The target is a DUF7689 domain-containing protein from a Dehalococcoidia bacterium, possibly a single domain of it. Its site combines aromatic and aliphatic patches with several charged side chains.

Target sequence: MPPPPEEELEIVFPGLSGVSWEVASPQDTTYNCVAFAIGEVDRWWWPLALPASGGYWPQDSPRAETLEAFRATLQGRGFMPVEDEALVEGVSKLALFARSARVVHVAVQREDGRWASKLGTQWDIVHPLRALEGEEYGSVAAILARPTR

The binder is a nanobody, starting as: QVQLQESGGGLVQPGGSLRLSCAASGLTSLMDLMGWFRQAPGKEREFVAMIITANGITDYADSVKGRFTISRDNGKNTVYLQMDSLKPEDTAVYYCAAGNTFSLSLGLPDRYASWGQGTQVTVSS

Here is the predicted structure of the unmutated complex.
Amino acid sequence: MPPPPEEELEIVFPGLSGVSWEVASPQDTTYNCVAFAIGEVDRWWWPLALPASGGYWPQDSPRAETLEAFRATLQGRGFMPVEDEALVEGVSKLALFARSARVVHVAVQREDGRWASKLGTQWDIVHPLRALEGEEYGSVAAILARPTR
Amino acid sequence: QVQLQESGGGLVQPGGSLRLSCAASGLTSLMDLMGWFRQAPGKEREFVAMIITANGITDYADSVKGRFTISRDNGKNTVYLQMDSLKPEDTAVYYCAAGNTFSLSLGLPDRYASWGQGTQVTVSS
Repeated sequence: MPPPPEEELEIVFPGLSGVSWEVASPQDTTYNCVAFAIGEVDRWWWPLALPASGGYWPQDSPRAETLEAFRATLQGRGFMPVEDEALVEGVSKLALFARSARVVHVAVQREDGRWASKLGTQWDIVHPLRALEGEEYGSVAAILARPTR
Repeated sequence: QVQLQESGGGLVQPGGSLRLSCAASGLTSLMDLMGWFRQAPGKEREFVAMIITANGITDYADSVKGRFTISRDNGKNTVYLQMDSLKPEDTAVYYCAAGNTFSLSLGLPDRYASWGQGTQVTVSS
């Protein structure tokens, strides 16, 4: 596969310029950031999906893009709110990015303390957490954690 | 250079149908989100429908759900908006737009980097 256009990604995410970051997967259209963050690579998690759209959201979970709806839904997968993004041995963390009171992205913490993000239909990338803050993803608004399997 | 060209607008009676087309060229490798927006006189541009061309996921504004259908051709270079059961409230200039899928909130205009010139749809008896 061809390498990603680093210049284009650094324009979209200016915080990637001048920091260590890398592409960690091929392009893949079958999963999105939410699915990836919980270890799934076969579907798109999307709270506002129509029945015919091909997206997934748990049947009994709130269908909204709010922090409250995402926390409630991810709590069904064992994630509970925590105060910070620090690496803790035996703990898996997610970061919810919000813009204009809407959750717009979810990133997952790796065992080495760096973060991984699925960029829509494109690649997984590995990056410092706050390197993705800005116009596209707003800012980190919540950290969630569960025990590592 | 990204270019989007809408066609298919016109005058139609209430209850009628129209099919809009958007021919796209020059899309970058990151631009796999296509959307339709509309702007009525004196109003702000509003979301109508979107499709992620790589996987077929769609969404619609509440005001058009069940009446409008977004689709694409096999070559993925043309996106369509089938508009059925048209109402006077649907009168607007309809714009095709292209963007990326990085953000979950794909119904916002700022997700779309490229825009067409628009096609007029008028629903009047």

Numbering runs sequentially along each chain, not by an antibody scheme. No experiments stand behind the structures or binding outcomes here; all are predictions.

The first design makes the edit L106Y in the binder's CDR3, where leucine rests against target W46. Predicted affinity increases over the start, and this becomes the working design. Tyrosine meets the same tryptophan. A broader surface may help, but the contacts alone do not explain the gain.

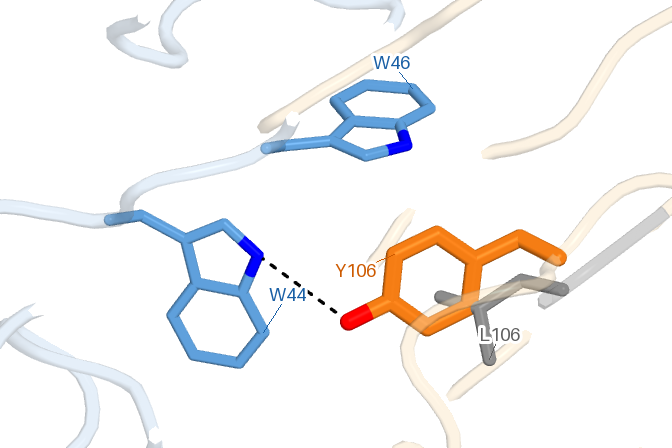
L106Y beside target W44 and W46, with the old side chain gray, the new one orange and target residues blue. Dashes in these pictures mark polar contacts in a single prediction; only those that persist from model to model count as bonds in the text.

In CDR1, T28I replaces a threonine that grazes target E8. The binder is predicted to grip about the same, so the edit is not kept. Isoleucine finds no lasting partner, suggesting that this side chain matters little.

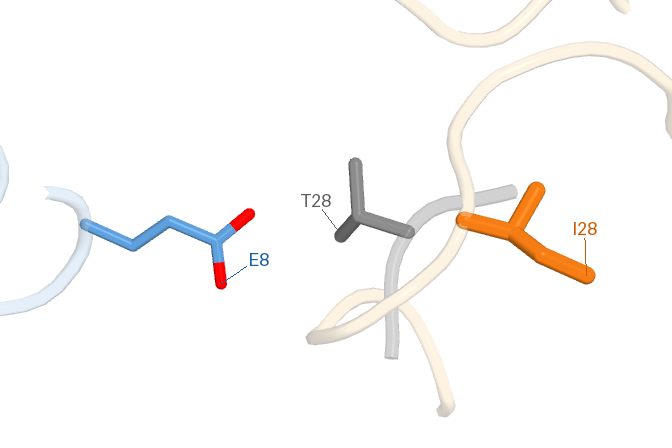
T28I near target E8.

D110T replaces a CDR3 aspartate that forms a salt bridge with target R99. The computation predicts weaker binding, and D110 stays. Threonine is neutral and makes no stable contact, so the lost charge pair is the likely cost.

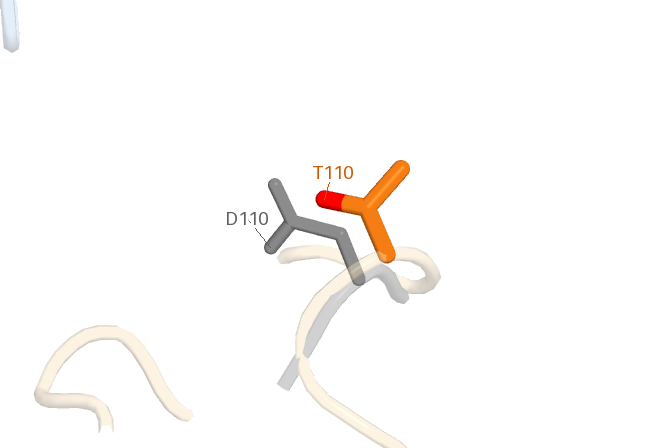
D110T, with the old binder laid onto the new pose and no target residue near enough to draw.

In CDR2, I52L alters a residue lying against target W44. Here, modelled binding gets worse, and I52 stays. Leucine touches target T121 instead, and binder I57 also loses W44. The two side chains are isomers, so the position of the branch probably matters to the fit.

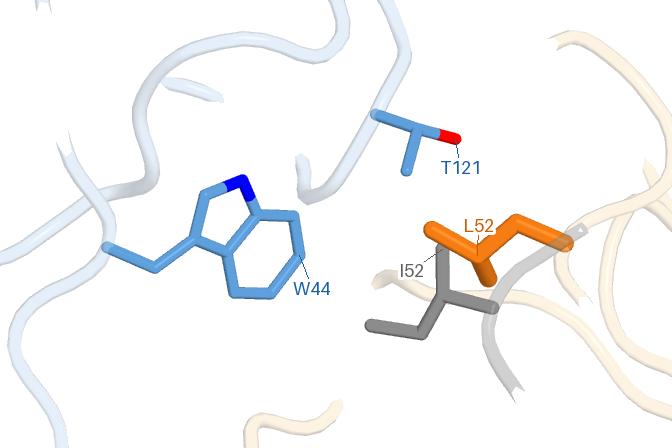
I52L with target W44 and T121.

F102Y adds a hydroxyl to a CDR3 ring nestled among target L9, V12, F13, L119, Q122, E136 and Y137. Predicted affinity decreases relative to the working design, which keeps F102. The pose shifts, tyrosine touches only target V104 and Y137, and the backbone hydrogen bond to Y137 disappears. This largely nonpolar pocket probably accommodates a hydroxyl poorly.

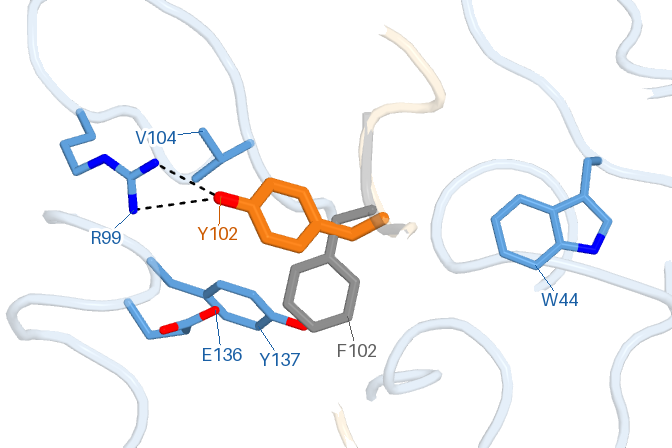
F102Y near target V104, E136 and Y137, with the old binder laid onto the new pose.

The next design combines S29L, F102L and D110S. Beforehand, the backbone of S29 in CDR1 hydrogen-bonds to target Q122, F102 fills its pocket, and D110 pairs with target R99. This binder is expected to grip worse, and none of the edits is kept. In a shifted pose, binder L29 reaches target P5 and E8, L102 loses target L9, V12 and Q122, and the salt bridge is gone. An underfilled pocket and the missing charge are plausible causes, but their effects cannot be separated.

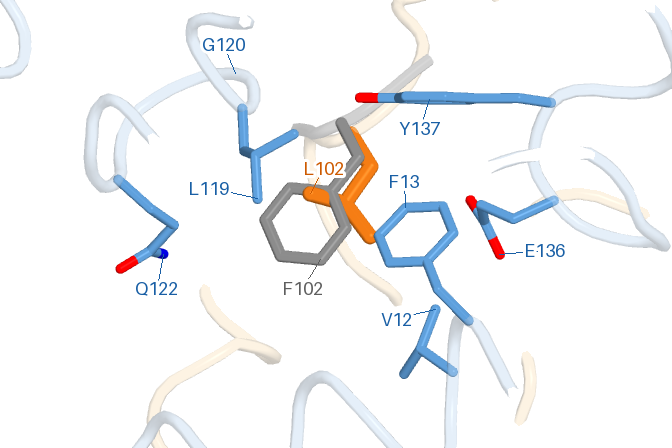
F102L among target V12, F13, L119, Q122, E136 and Y137.

A54F enlarges a CDR2 alanine that sits against target T29 and T121. The edit is predicted to weaken binding and is dropped. The ring touches target Q27 and T29, while binder L104 loses its backbone hydrogen bond with target V104. Extra bulk here may disturb the seating of CDR3.

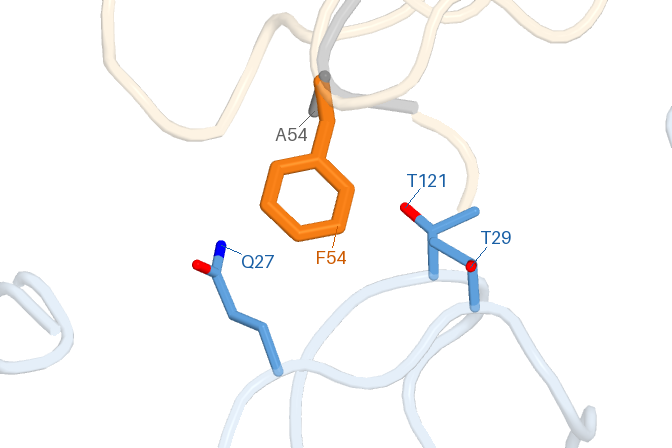
A54F with target Q27, T29 and T121, the old binder laid onto the new pose.

In CDR3, S105Y replaces a serine hydrogen-bonded to target E65. When it comes to this edit, computed binding gets worse, so S105 stays. Tyrosine touches target W46, P47 and E65 and bonds to the backbone of target V103, but the E65 hydrogen bond is lost. The added contacts apparently do not compensate.

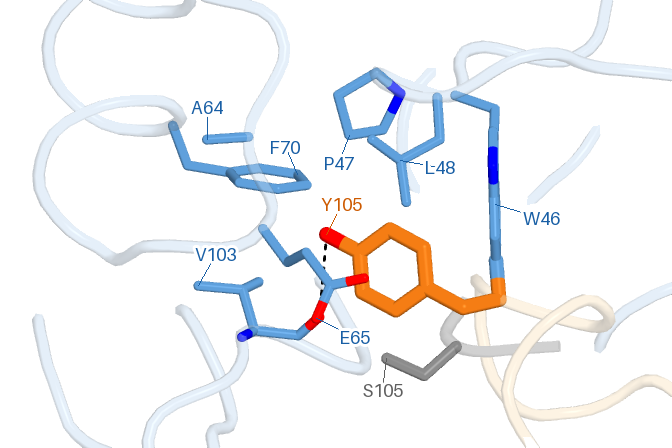
S105Y with target W46, P47, E65 and V103.

D32V changes a CDR1 aspartate that touches and hydrogen-bonds to target T121. Predicted affinity decreases, and the working design keeps D32. Valine has no stable partner, and binder L104 trades target C33 and F70 for W44 and W46. The aspartate's hydrogen bond may help align the wider interface.

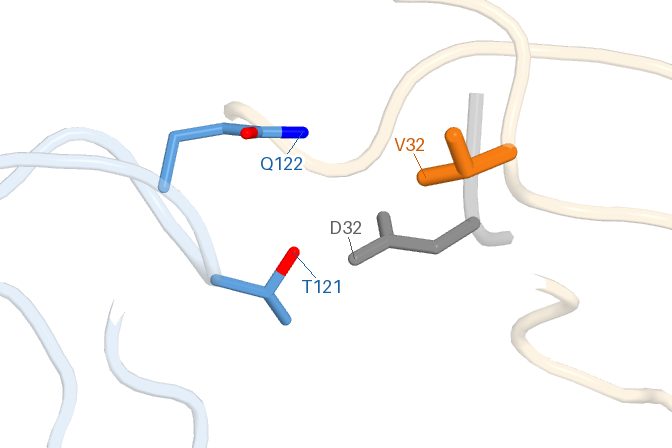
D32V beside target T121 and Q122.

Another design combines L30K in CDR1 with L104M and G107R in CDR3. Binder L30 touches target E8, Q122 and W123; L104 sits among target C33, V34, F70, V103 and V104; and G107 has no regular partner. With these edits, the binder is predicted to grip better, and all three enter the working design.

K30 keeps its neighbours and adds a salt bridge to target E8. M104 turns toward target W44 and W46 while retaining its backbone bond with target V104, and R107 reaches target L48. Binder T58 also gains hydrogen bonds to target L50 and S53. Charge pairing and a wider footprint may both help, but no single edit can take the credit.

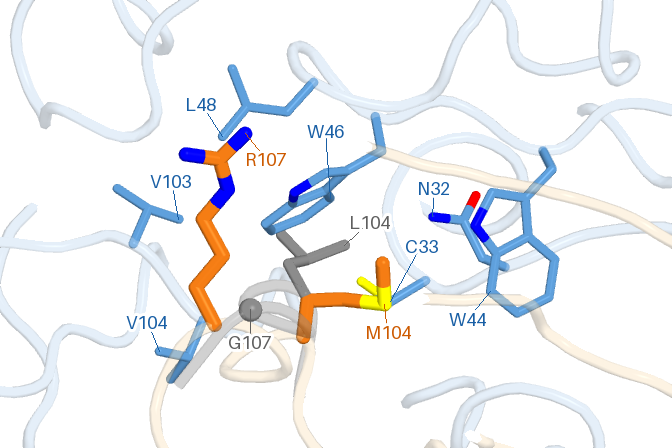
L104M and G107R with target C33, W44, W46, L48 and V104.

A54H returns to the CDR2 alanine, which now touches only target T29. The computation predicts much weaker binding, and A54 stays. Histidine also touches T29, so the contacts do not explain the large drop. Taken with phenylalanine, it suggests that this position has little room for a ring.

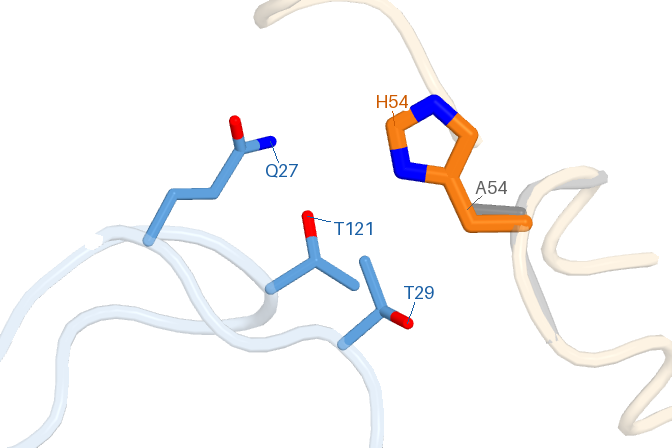
A54H near target Q27, T29 and T121.

Also in CDR2, I57H replaces an isoleucine lying against target W44 and G54. Modelled binding gets far worse, and I57 stays. Histidine keeps both neighbours and adds target S53, but binder T58 loses its backbone bond with target L50, and framework Y60 loses contact with that leucine. A polar ring probably unsettles this stretch of the interface.

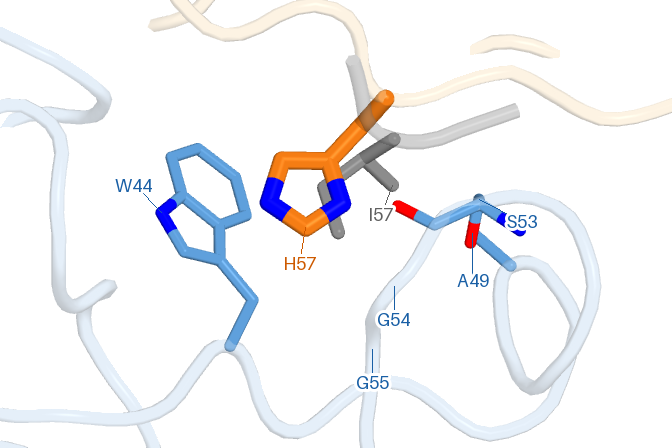
I57H with target W44, S53 and G54.

S103A removes the hydroxyl from a CDR3 serine touching target E136 and Y137. Predicted affinity increases, and the edit joins the working design. Alanine keeps both contacts, binder I57 and D59 gain target W46, and M104 exchanges target W44 for C33. Burying a hydroxyl without a partner is costly, which may be why alanine suits this spot.

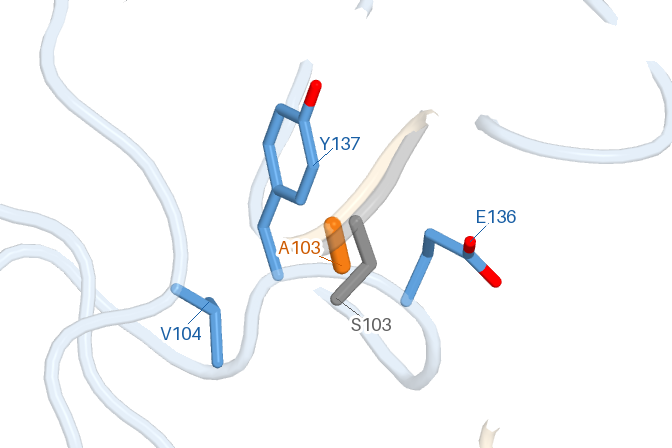
S103A with target V104, E136 and Y137.

Y106K replaces the CDR3 tyrosine resting against target W46. The binder is expected to grip about the same, and Y106 stays. Lysine only brushes target E65, and binder I57 and D59 lose W46. A ring at position 106 therefore seems dispensable in this setting, which cautions against attributing the earlier gain to aromatic stacking.

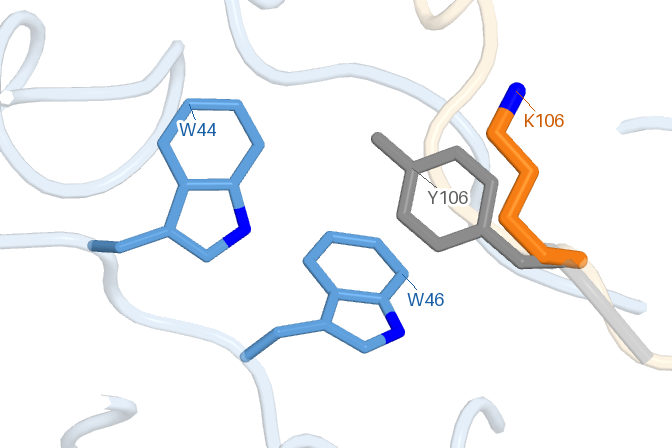
Y106K beside target W44 and W46.

In CDR1, S29V alters a serine that now just skims target Q27 and Q122. The edit is predicted to leave binding essentially unchanged and is not kept. Valine skims the same residues, consistent with a position at the rim of the interface.

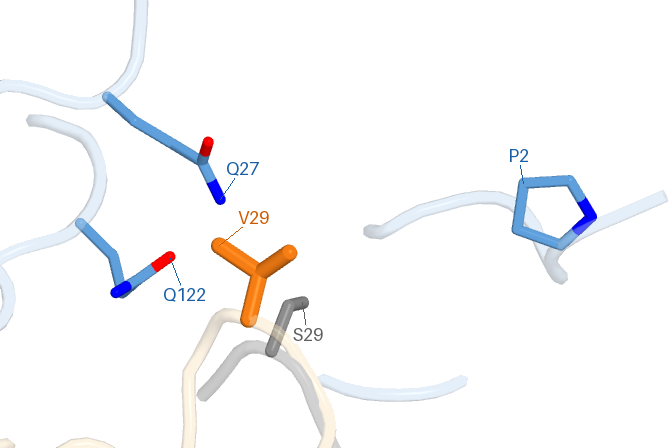
S29V near target P2, Q27 and Q122.

The best design overall carries L30K, S103A, L104M, Y106 in place of L106, and G107R. It is predicted to bind far better than the start, with a confidently modelled interface.

Final sequence: QVQLQESGGGLVQPGGSLRLSCAASGLTSKMDLMGWFRQAPGKEREFVAMIITANGITDYADSVKGRFTISRDNGKNTVYLQMDSLKPEDTAVYYCAAGNTFAMSYRLPDRYASWGQGTQVTVSS

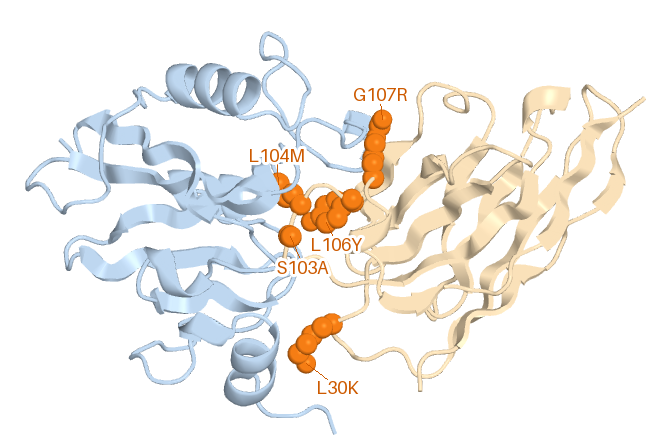
The final complex, with the target pale blue, the binder pale orange and side chains that differ from the start as orange spheres.

The predictions favor a binder whose CDR3 fills two largely nonpolar pockets. F102 occupies the one lined by target L9, V12, F13 and L119. In the final model, M104 lies among target C33, V34, F70 and V103, with a backbone bond to target V104. Between them, alanine is preferred to serine at 103, while Y106 and R107 extend the footprint over target W46 and L48. In CDR2, the models favor isoleucines at 52 and 57 against target W44, and a small residue at 54.

Polar partners surround this core: binder D32 for target T121, S105 for target E65 and D110 for target R99. Binder K30 pairs with target E8, though it is tested only in combination. Binder positions 28 and 29 appear more tolerant. The predictions argue against rings at 54, histidine at 57, leucine at 52, tyrosine at 102 or 105, and giving up either of the aspartates at 32 and 110.